Designing a minibinder for a DUF1667 domain-containing protein

The target is a DUF1667 domain-containing protein from the TACK group of archaea, and the sequence used may be just one domain of it.

Target sequence: MKYQELTCIVCPRSCLLRVVMSNEKIVVEGANCQRGVEYAEEEVSNPKRIVFTVIPVEGGDPPVVSVKTTKPIPKLAIRELVTRLLNVKLKAPVLEGQIVLKNFHGADVVVTRRSLPTRSRHNS

The starting binder has 88 residues: SNIEWIEEDFNNFLNQIDLFDDDDDDDEDEILILANFEKILPEIAKNKEVVKSLLKKAKAKEKKASPKRKKVYKEIIKEIEKALDKMS

Computed backbone of the complex, before any changes:
């Protein structure tokens, strides 16, 4: 038997919800209204996350930069995202906010830190 | 200075591990995480002080990790130690 704890974002008081999952049942504890129950059920059945990871930058200083999704994406899509990012090659210069992947499940993947050319880098 | 931005980026990489379910029987997530790490390690393993800092962070994360996640952290630690040995 698994369960999750969630902070409800529907209620201004940020109620602590406890969701117990089984193969056929979802039970929500701590909700004081149906909206809290519906929020908890959606979160456990279709969870979404902001994803951070890192990508190497050829000729860059720093030689690795973080990227993030601009919006939460479905948790089930994270594996596909990471797989696609393994094939991405970045070359300096790289600027904060630069889009690495556009429109992936309604989100872009953007660079969070600049990476500028080292002294010996040449554009090709 | 260089250590500060590497630490932030490496923390973001380690936090990626927390995005996957502990209870999932599927090893594909761990394989993808380790493949990504092997891709970035050569680029960050050019500064001995950076590599030592990364090792410290990875060990701290491994210490607090669930059994499934400990396996991933242990493999990451192993690769960092291997890189550090080559720099000696």
């Amino acid at each position: 038997m698994k369960y999750q704890e969630l902070t409800c974002i529907v209620c201004p008081r940020s109620c602590l919800l406890r969701v117990v999952m089984s193969n056929e049942k979802i039970v929500v504890e701590g909700a004081n209204c149906q909206r809290g129950v519906e929020y908890a059920e959606e979160e456990v059945s279709n969870p979404k996350r902001i994803v951070f990871t890192v990508i190497p930058v050829e000729g860059g200083d720093p030689p690795v930069v973080s990227v993030k999704t601009t919006k939460p994406i479905p948790k089930l899509a994270i594996r596909e995202l990471v797989t696609r990012l393994l094939n991405v090659k970045l070359k300096a210069p790289v600027l904060e906010g630069q889009i690495v992947l556009k429109n992936f499940h309604g989100a872009d993947v953007v660079v969070t830190r600049r990476s500028l050319p080292t002294r010996s880098r040449h554009n090709s | 200075s260089n250590i500060e931005w590497i630490e932030e980026d490496f923390n973001n990489f380690l936090n990626q591990i927390d995005l996957f379910d502990d209870d999932d029987d599927d090893d594909e997530d761990e394989i993808l995480i380790l493949a990504n790490f092997e891709k970035i390690l050569p680029e960050i393993a050019k500064n001995k002080e950076v590599v030592k800092s990364l090792l410290k962070k990875a060990k701290a994360k491994e210490k607090k990790a669930s059994p499934k996640r400990k396996k991933v952290y242990k493999e990451i630690i192993k690769e960092i130690e291997k890189a550090l040995d080559k720099m000696s």

The site on the target spans strands (Phe52 to Val54, Pro56, Val64 to Ser66), a helical face (Lys75, Leu76, Ile78, Arg79, Val82, Thr83, Leu86) and loop residues (Arg49, Val51, Asp61 to Pro63, Arg113). The binder meets it mainly with its first two helices.

Every structure and effect described here comes from computer modelling, and none is measured. Each step mutates the working design, meaning the best binder so far. Mutated positions always belong to the binder.

Step 1. Would Glu49Arg be expected to bind the target less well than the working design, here the starting binder?

Prediction: No, about as well. Position 49 lies in the third helix, and neither side chain makes steady contact with the target, which probably explains why reversing the charge matters so little. Glu49 stays.

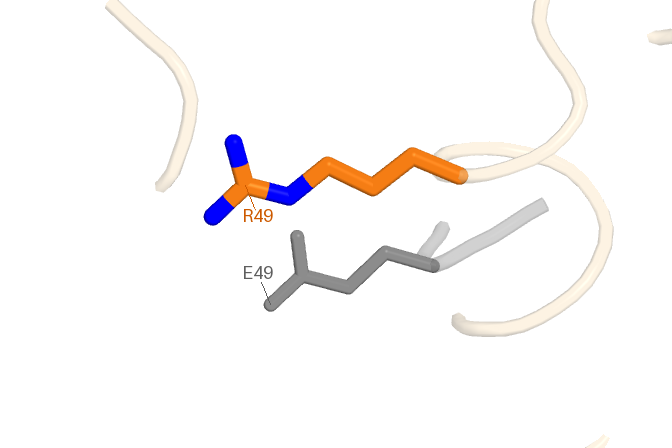
Glu49Arg, with no target residue close enough to draw; close-ups show old side chains in gray, new ones in orange and target residues in blue. In every panel, a dashed line is a polar contact in that particular model; the discussion ignores those that don't recur across predictions.

Step 2. Does Asn12Ser+Asp29Glu give the target a stronger predicted partner?

Prediction: No, a weaker one. In the first helix, Asn12 rests on the target's Phe52 and hydrogen-bonds to Ser66. In the second, Asp29 forms a salt bridge with the target's Arg79. The variant cannot be placed reliably, so its contacts are unknown and neither mutation can be singled out. Both are dropped.

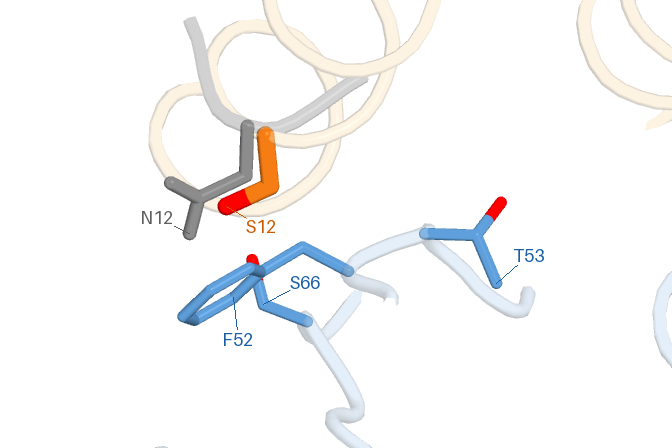
Asn12Ser beside target Phe52, Thr53 and Ser66, with the variant laid onto the earlier pose.

Step 3. Should Trp5Tyr bind worse than the working design in the model?

Prediction: No, it should bind far better. Trp5, in the first helix, lies against the target's Pro62, Pro63 and Arg113, while tyrosine touches only Pro62 and Arg113. Further along, the binder's Asp9 gains contact with target Val54 and Val64, and its Gln16 with Thr53, although contacts with Phe52, Pro56 and Leu86 are lost elsewhere. The smaller ring may let the helix settle better against the strands. Tyr5 enters the working design.

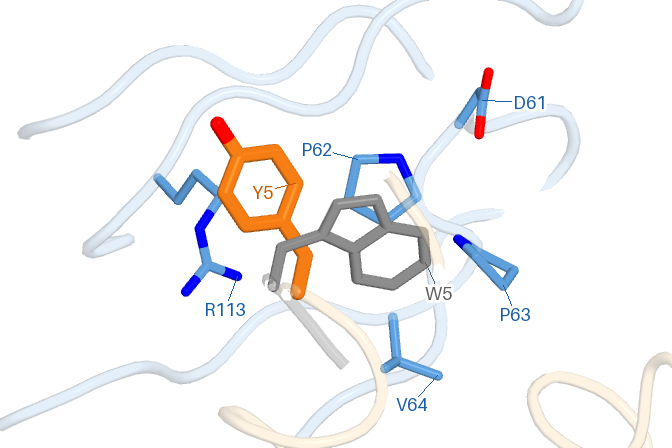
Trp5Tyr among target Asp61, Pro62, Pro63, Val64 and Arg113.

Step 4. Would Asp26Ser+Glu28Ile be predicted to bind less well?

Prediction: Yes, far less well. Early in the second helix, Asp26 pairs with the target's Arg79 and Glu28 lies against it. Serine makes no steady contact, and isoleucine only grazes the arginine. The binder's Asp21 also loses its salt bridge to target Lys75. Removing two negative charges from beside this positive patch is a likely cause, and the pair is discarded.

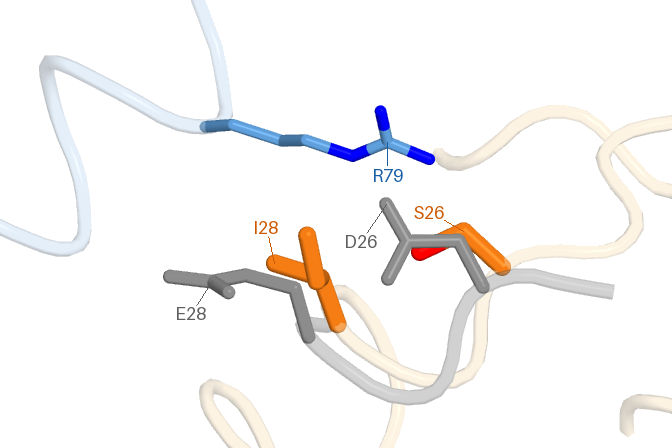
Asp26Ser+Glu28Ile near target Arg79.

Step 5. Is Tyr5Arg expected to make a stronger partner for the target?

Prediction: No, a much weaker one. Arginine touches the target's Pro62 and Arg113 just as tyrosine does, but it replaces an aromatic ring with a positive charge beside another arginine, which is probably unfavorable. The binder's Asp9 also slips off target Val54, and its Gln16 no longer nestles against Thr53. Tyr5 stays.

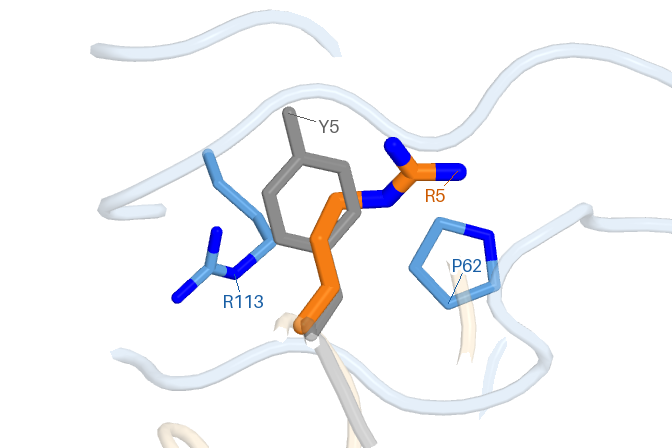
Tyr5Arg beside target Pro62 and Arg113.

Step 6. Should we expect Asn36Gln+Glu43Ala to bind worse?

Prediction: No, it should bind better. Both positions are in the second helix. Asn36 hydrogen-bonds to the target's Thr53 and the backbone of Val54, and glutamine keeps only the Thr53 bond. Alanine touches target Pro63 as glutamate did. Elsewhere, the binder's Asn12 regains Phe52 and its Phe20 reaches Arg79, while a few other contacts lapse. A small uncharged residue may suit the proline better, or the longer amide may fit better, but their shares cannot be separated. Both join Tyr5 in the working design.

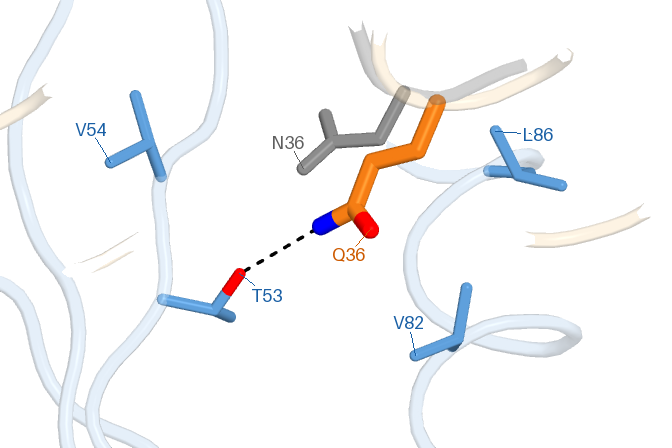
Asn36Gln with target Thr53, Val54, Val82 and Leu86.

Step 7. Would Asn12Asp+Asp29Gly bind less well in the model?

Prediction: Yes, less well. Asp12 preserves asparagine's contacts with the target's Phe52 and Ser66. Gly29 gives up the salt bridge to target Arg79, although the binder's Asp26 forms one. That loss, glycine's tendency to loosen a helix or the new charge at position 12 could each contribute. Neither mutation is kept.

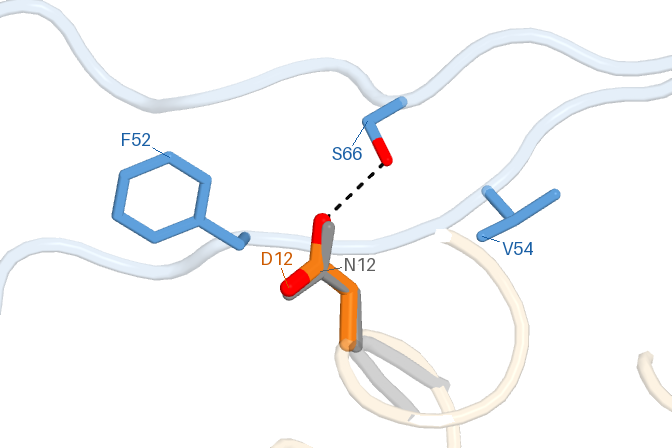
Asn12Asp near target Phe52, Val54 and Ser66.

Step 8. Does Lys39Tyr offer the target a stronger predicted partner?

Prediction: No, a weaker one. Both side chains reach from the second helix to the target's Leu86, and the only contact lost is between binder Lys46 and target Pro63. This explains little, though a rigid ring may fit less comfortably than flexible lysine. Lys39 stays.

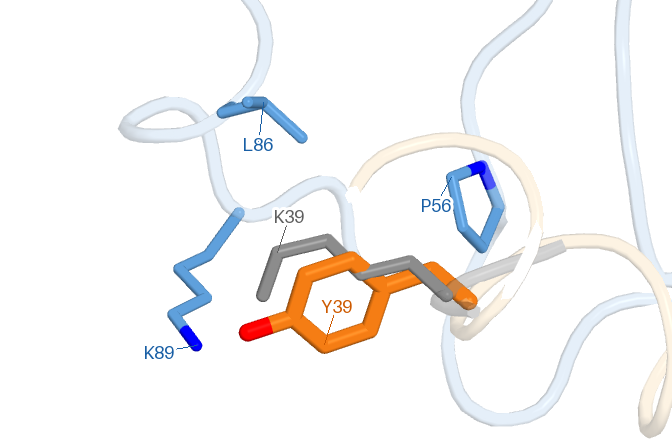
Lys39Tyr near target Pro56, Leu86 and Lys89.

Step 9. Should Asn2Ser+Lys61Arg be expected to bind worse?

Prediction: No, about the same. Near the binder's N-terminus, serine reproduces asparagine's hydrogen bond to target Asp61 and its contact with Pro62, so either small polar residue seems to serve. The binder's position 61, in the third helix, has no lasting contact as lysine or arginine. The working design is unchanged.

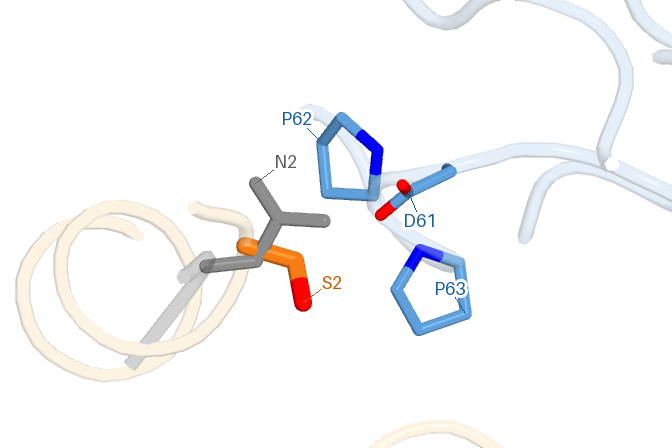
Asn2Ser beside target Asp61, Pro62 and Pro63.

Step 10. Would Gln16Asn+Ala43Val be predicted to bind less well?

Prediction: Yes, less well. Gln16, in the first helix, both touches and hydrogen-bonds to the target's Thr53. The shorter asparagine still touches it but bonds to the backbone of Phe52 instead. Val43 meets target Pro63 as alanine does. Either the redirected bond or valine's branched shape, less suited to a helix, may be responsible. The pair is set aside.

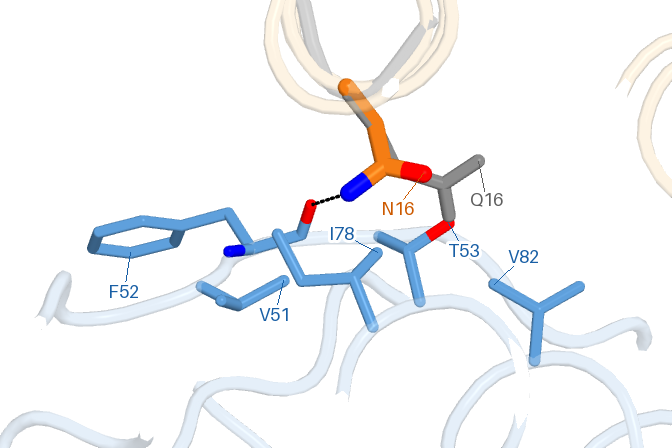
Gln16Asn with target Val51, Phe52, Thr53, Ile78 and Val82.

Step 11. Does the model make Asn12Ile a stronger partner for the target?

Prediction: No, an equivalent one. Isoleucine cannot make asparagine's hydrogen bond to the target's Ser66, and the binder's Asp9 loses its bond there too. In exchange, Ile12 spreads across Phe52, Thr53 and Val54. Nonpolar contact appears to offset the lost bonds, suggesting that the trouble in steps 2 and 7 is not simply the absence of asparagine. Asn12 remains.

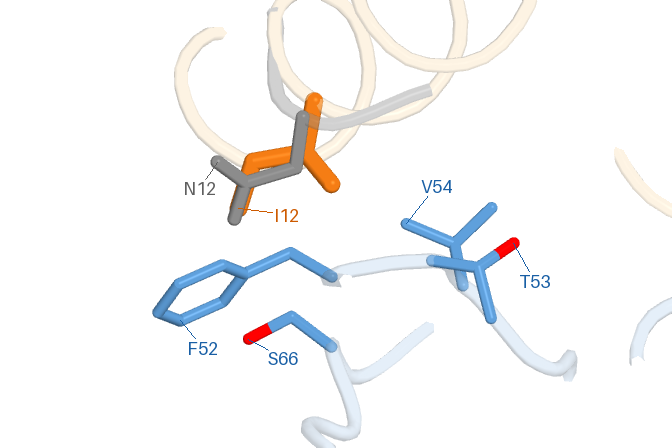
Asn12Ile against target Phe52, Thr53, Val54 and Ser66.

Step 12. Should Phe20Val bind worse in the model?

Prediction: Yes, worse than the working design. From the loop after the first helix, Phe20 covers the target's Ile78, Arg79 and Val82. Valine reaches only Ile78. It is hydrophobic too, but apparently too small to cover this face of the target's helix. Phe20 stays.

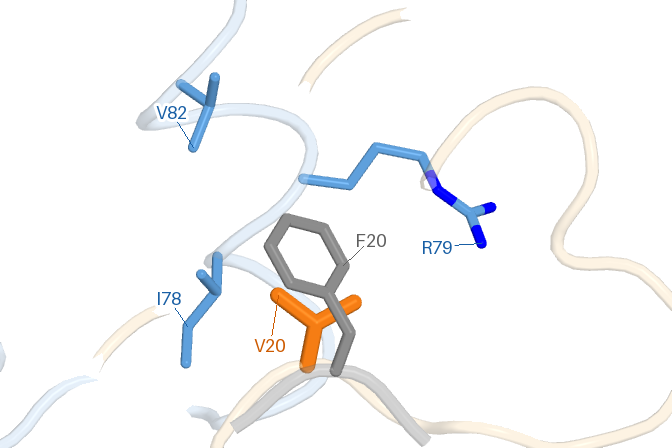
Phe20Val facing target Ile78, Arg79 and Val82.

Step 13. Would Phe13Arg+Phe20Tyr be expected to bind less well?

Prediction: Yes, far less well. Phe13, in the first helix, only brushes the target's Val54, while Phe20 lies across Ile78, Arg79 and Val82. The model finds no trustworthy placement for the variant. A charge at 13 or a hydroxyl at 20 could disturb nonpolar packing, but no new contacts are available to test that idea. Both phenylalanines stay.

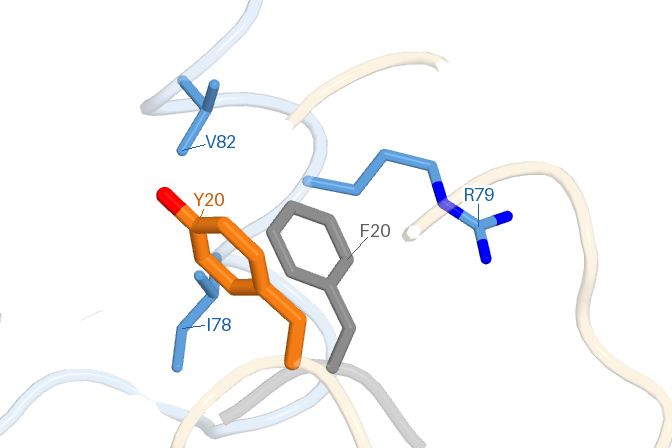
Phe20Tyr by target Ile78, Arg79 and Val82.

Step 14. Is Gln16His+Leu19Glu predicted to give the target a stronger partner?

Prediction: No, a weaker one. Histidine keeps both the hydrogen bond and the close contact with target Thr53. Leu19, at the end of the first helix, sits on the target's Val51 and Ile78, whereas glutamate merely skims Arg49, Lys75 and Ile78. The binder's Phe20 also loses Val82. Trading hydrophobic contact for a charge is the more obvious suspect, though histidine may contribute. Neither is retained.

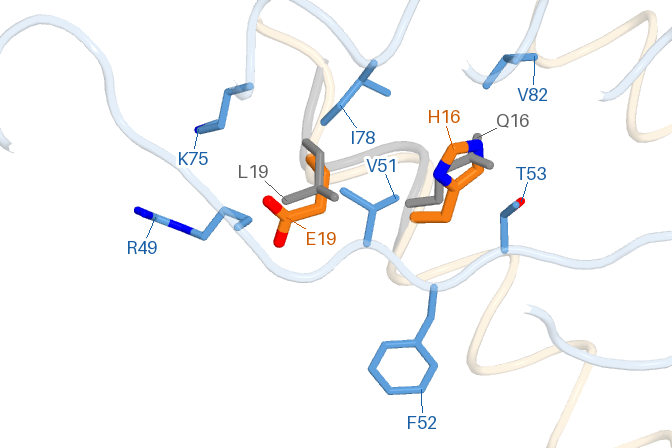
Gln16His+Leu19Glu among target Arg49, Val51, Thr53, Lys75 and Ile78.

Step 15. Should we expect Ala35Leu+Gln36Leu to bind worse?

Prediction: Yes, far worse. In the second helix, Leu35 touches the target's Leu86 as alanine does. Leu36 meets Thr53 and Leu86 but cannot supply glutamine's hydrogen bond to Thr53. The binder's Asp9, Gln16 and Phe20 each lose a contact as well. The leucines may crowd the interface, or leave the threonine's hydroxyl short of a partner. The pair is dropped.

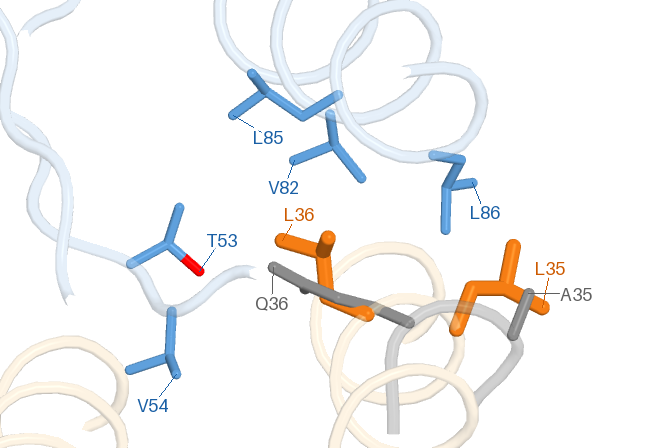
Ala35Leu+Gln36Leu near target Thr53, Val54, Val82 and Leu86.

Step 16. Would Phe13Ala+Gln16Phe bind less well in the model?

Prediction: Yes, far less well. Ala13 contacts the target's Val54, and Phe16 lies on Thr53 and Val82, but glutamine's hydrogen bond to Thr53 is gone. As in step 15, a nonpolar residue replaces one of this threonine's polar partners. Removing the Phe13 ring might also weaken the binder's own core, so the cause remains uncertain. Neither mutation is kept.

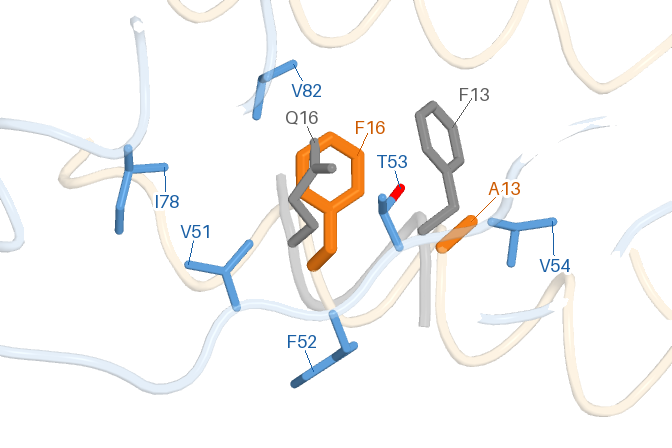
Phe13Ala+Gln16Phe with target Phe52, Thr53, Val54 and Val82.

Step 17. Does Ala35Thr give the target a stronger predicted partner?

Prediction: No, an equivalent one. Threonine keeps alanine's contact with the target's Leu86. The binder's Leu32 gains Val82 and its Gln36 gains Leu86, without a clear benefit. Position 35 seems to have room for a slightly larger residue, but Ala35 remains.

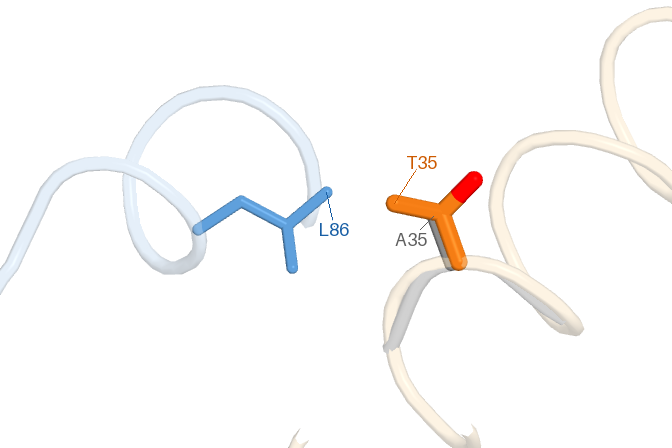
Ala35Thr beside target Leu86.

Step 18. Should Leu32Arg+Lys46Met be expected to bind worse?

Prediction: Yes, worse than the working design. Leu32, in the second helix, rests against the target's Arg79. Arginine keeps that contact and adds a hydrogen bond to Thr83, but brings two positive charges close together. In the loop after this helix, Met46 lacks lysine's contact with target Pro63. Repulsion is a plausible cause, though it is not tested alone. Both mutations are discarded.

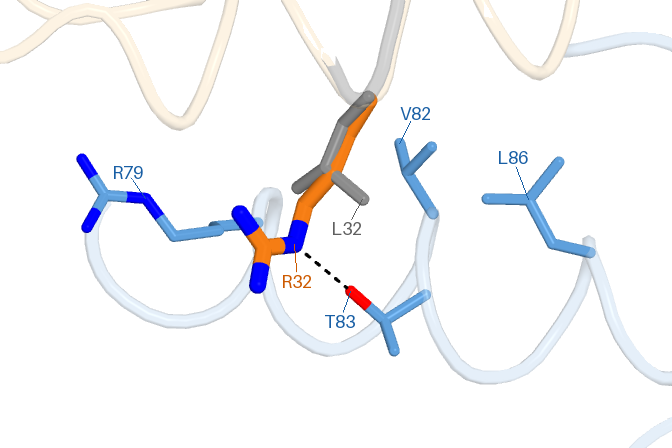
Leu32Arg near target Arg79, Val82, Thr83 and Leu86.

Step 19. Would Asp25Glu be predicted to bind less well?

Prediction: No, about as well. Asp25, in the loop before the second helix, hardly reaches the target's Arg79, and glutamate has no steady contact. The charge is preserved and the position is peripheral, which probably accounts for the result. Asp25 stays.

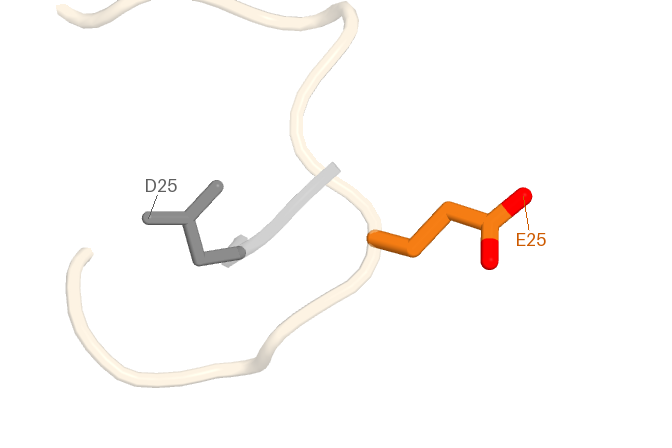
Asp25Glu, with the old binder laid onto the new pose and no target residue close enough to draw.

The best design overall is the one from step 6, carrying Trp5Tyr+Asn36Gln+Glu43Ala. It is predicted to bind far better than the starting binder, and its interface is modelled with confidence.

Final sequence: SNIEYIEEDFNNFLNQIDLFDDDDDDDEDEILILAQFEKILPAIAKNKEVVKSLLKKAKAKEKKASPKRKKVYKEIIKEIEKALDKMS

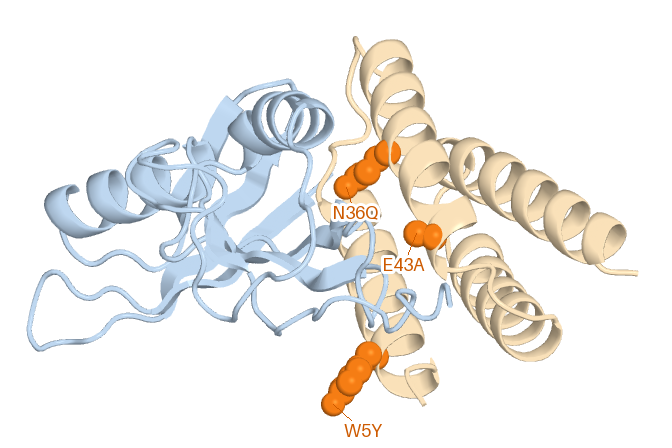
The final complex, with the target pale blue, the binder pale orange and the side chains that differ from the start as orange spheres.

Along the target's strands and loops, the predictions favor tyrosine at binder position 5, beside Arg113, over either tryptophan or arginine. The binder's Glu8 and Asp9 form salt bridges with that same target residue, though neither is varied here. Position 12 accepts asparagine or isoleucine over Phe52. The target's Thr53 appears to want hydrogen-bonding partners, supplied by Gln16 and Gln36, and the small Ala43 sits on Pro63. The evidence for these last three positions comes only from paired mutations.

On the target's helical face, the predictions favor a large hydrophobic ring at binder position 20, with Leu19 and Leu32 nearby and acidic residues at 26, 28 and 29 around Arg79. Beside the target's Leu86, alanine or threonine serves at 35, and lysine is preferred to tyrosine at 39.

The predictions argue against placing positive charges next to the target's arginines, stripping acidic residues from around Arg79, shrinking Phe20, or replacing the polar partners of Thr53 with bulky hydrophobic residues. Only the warnings about Arg5 and Val20 rest on single mutations, so the others are more tentative.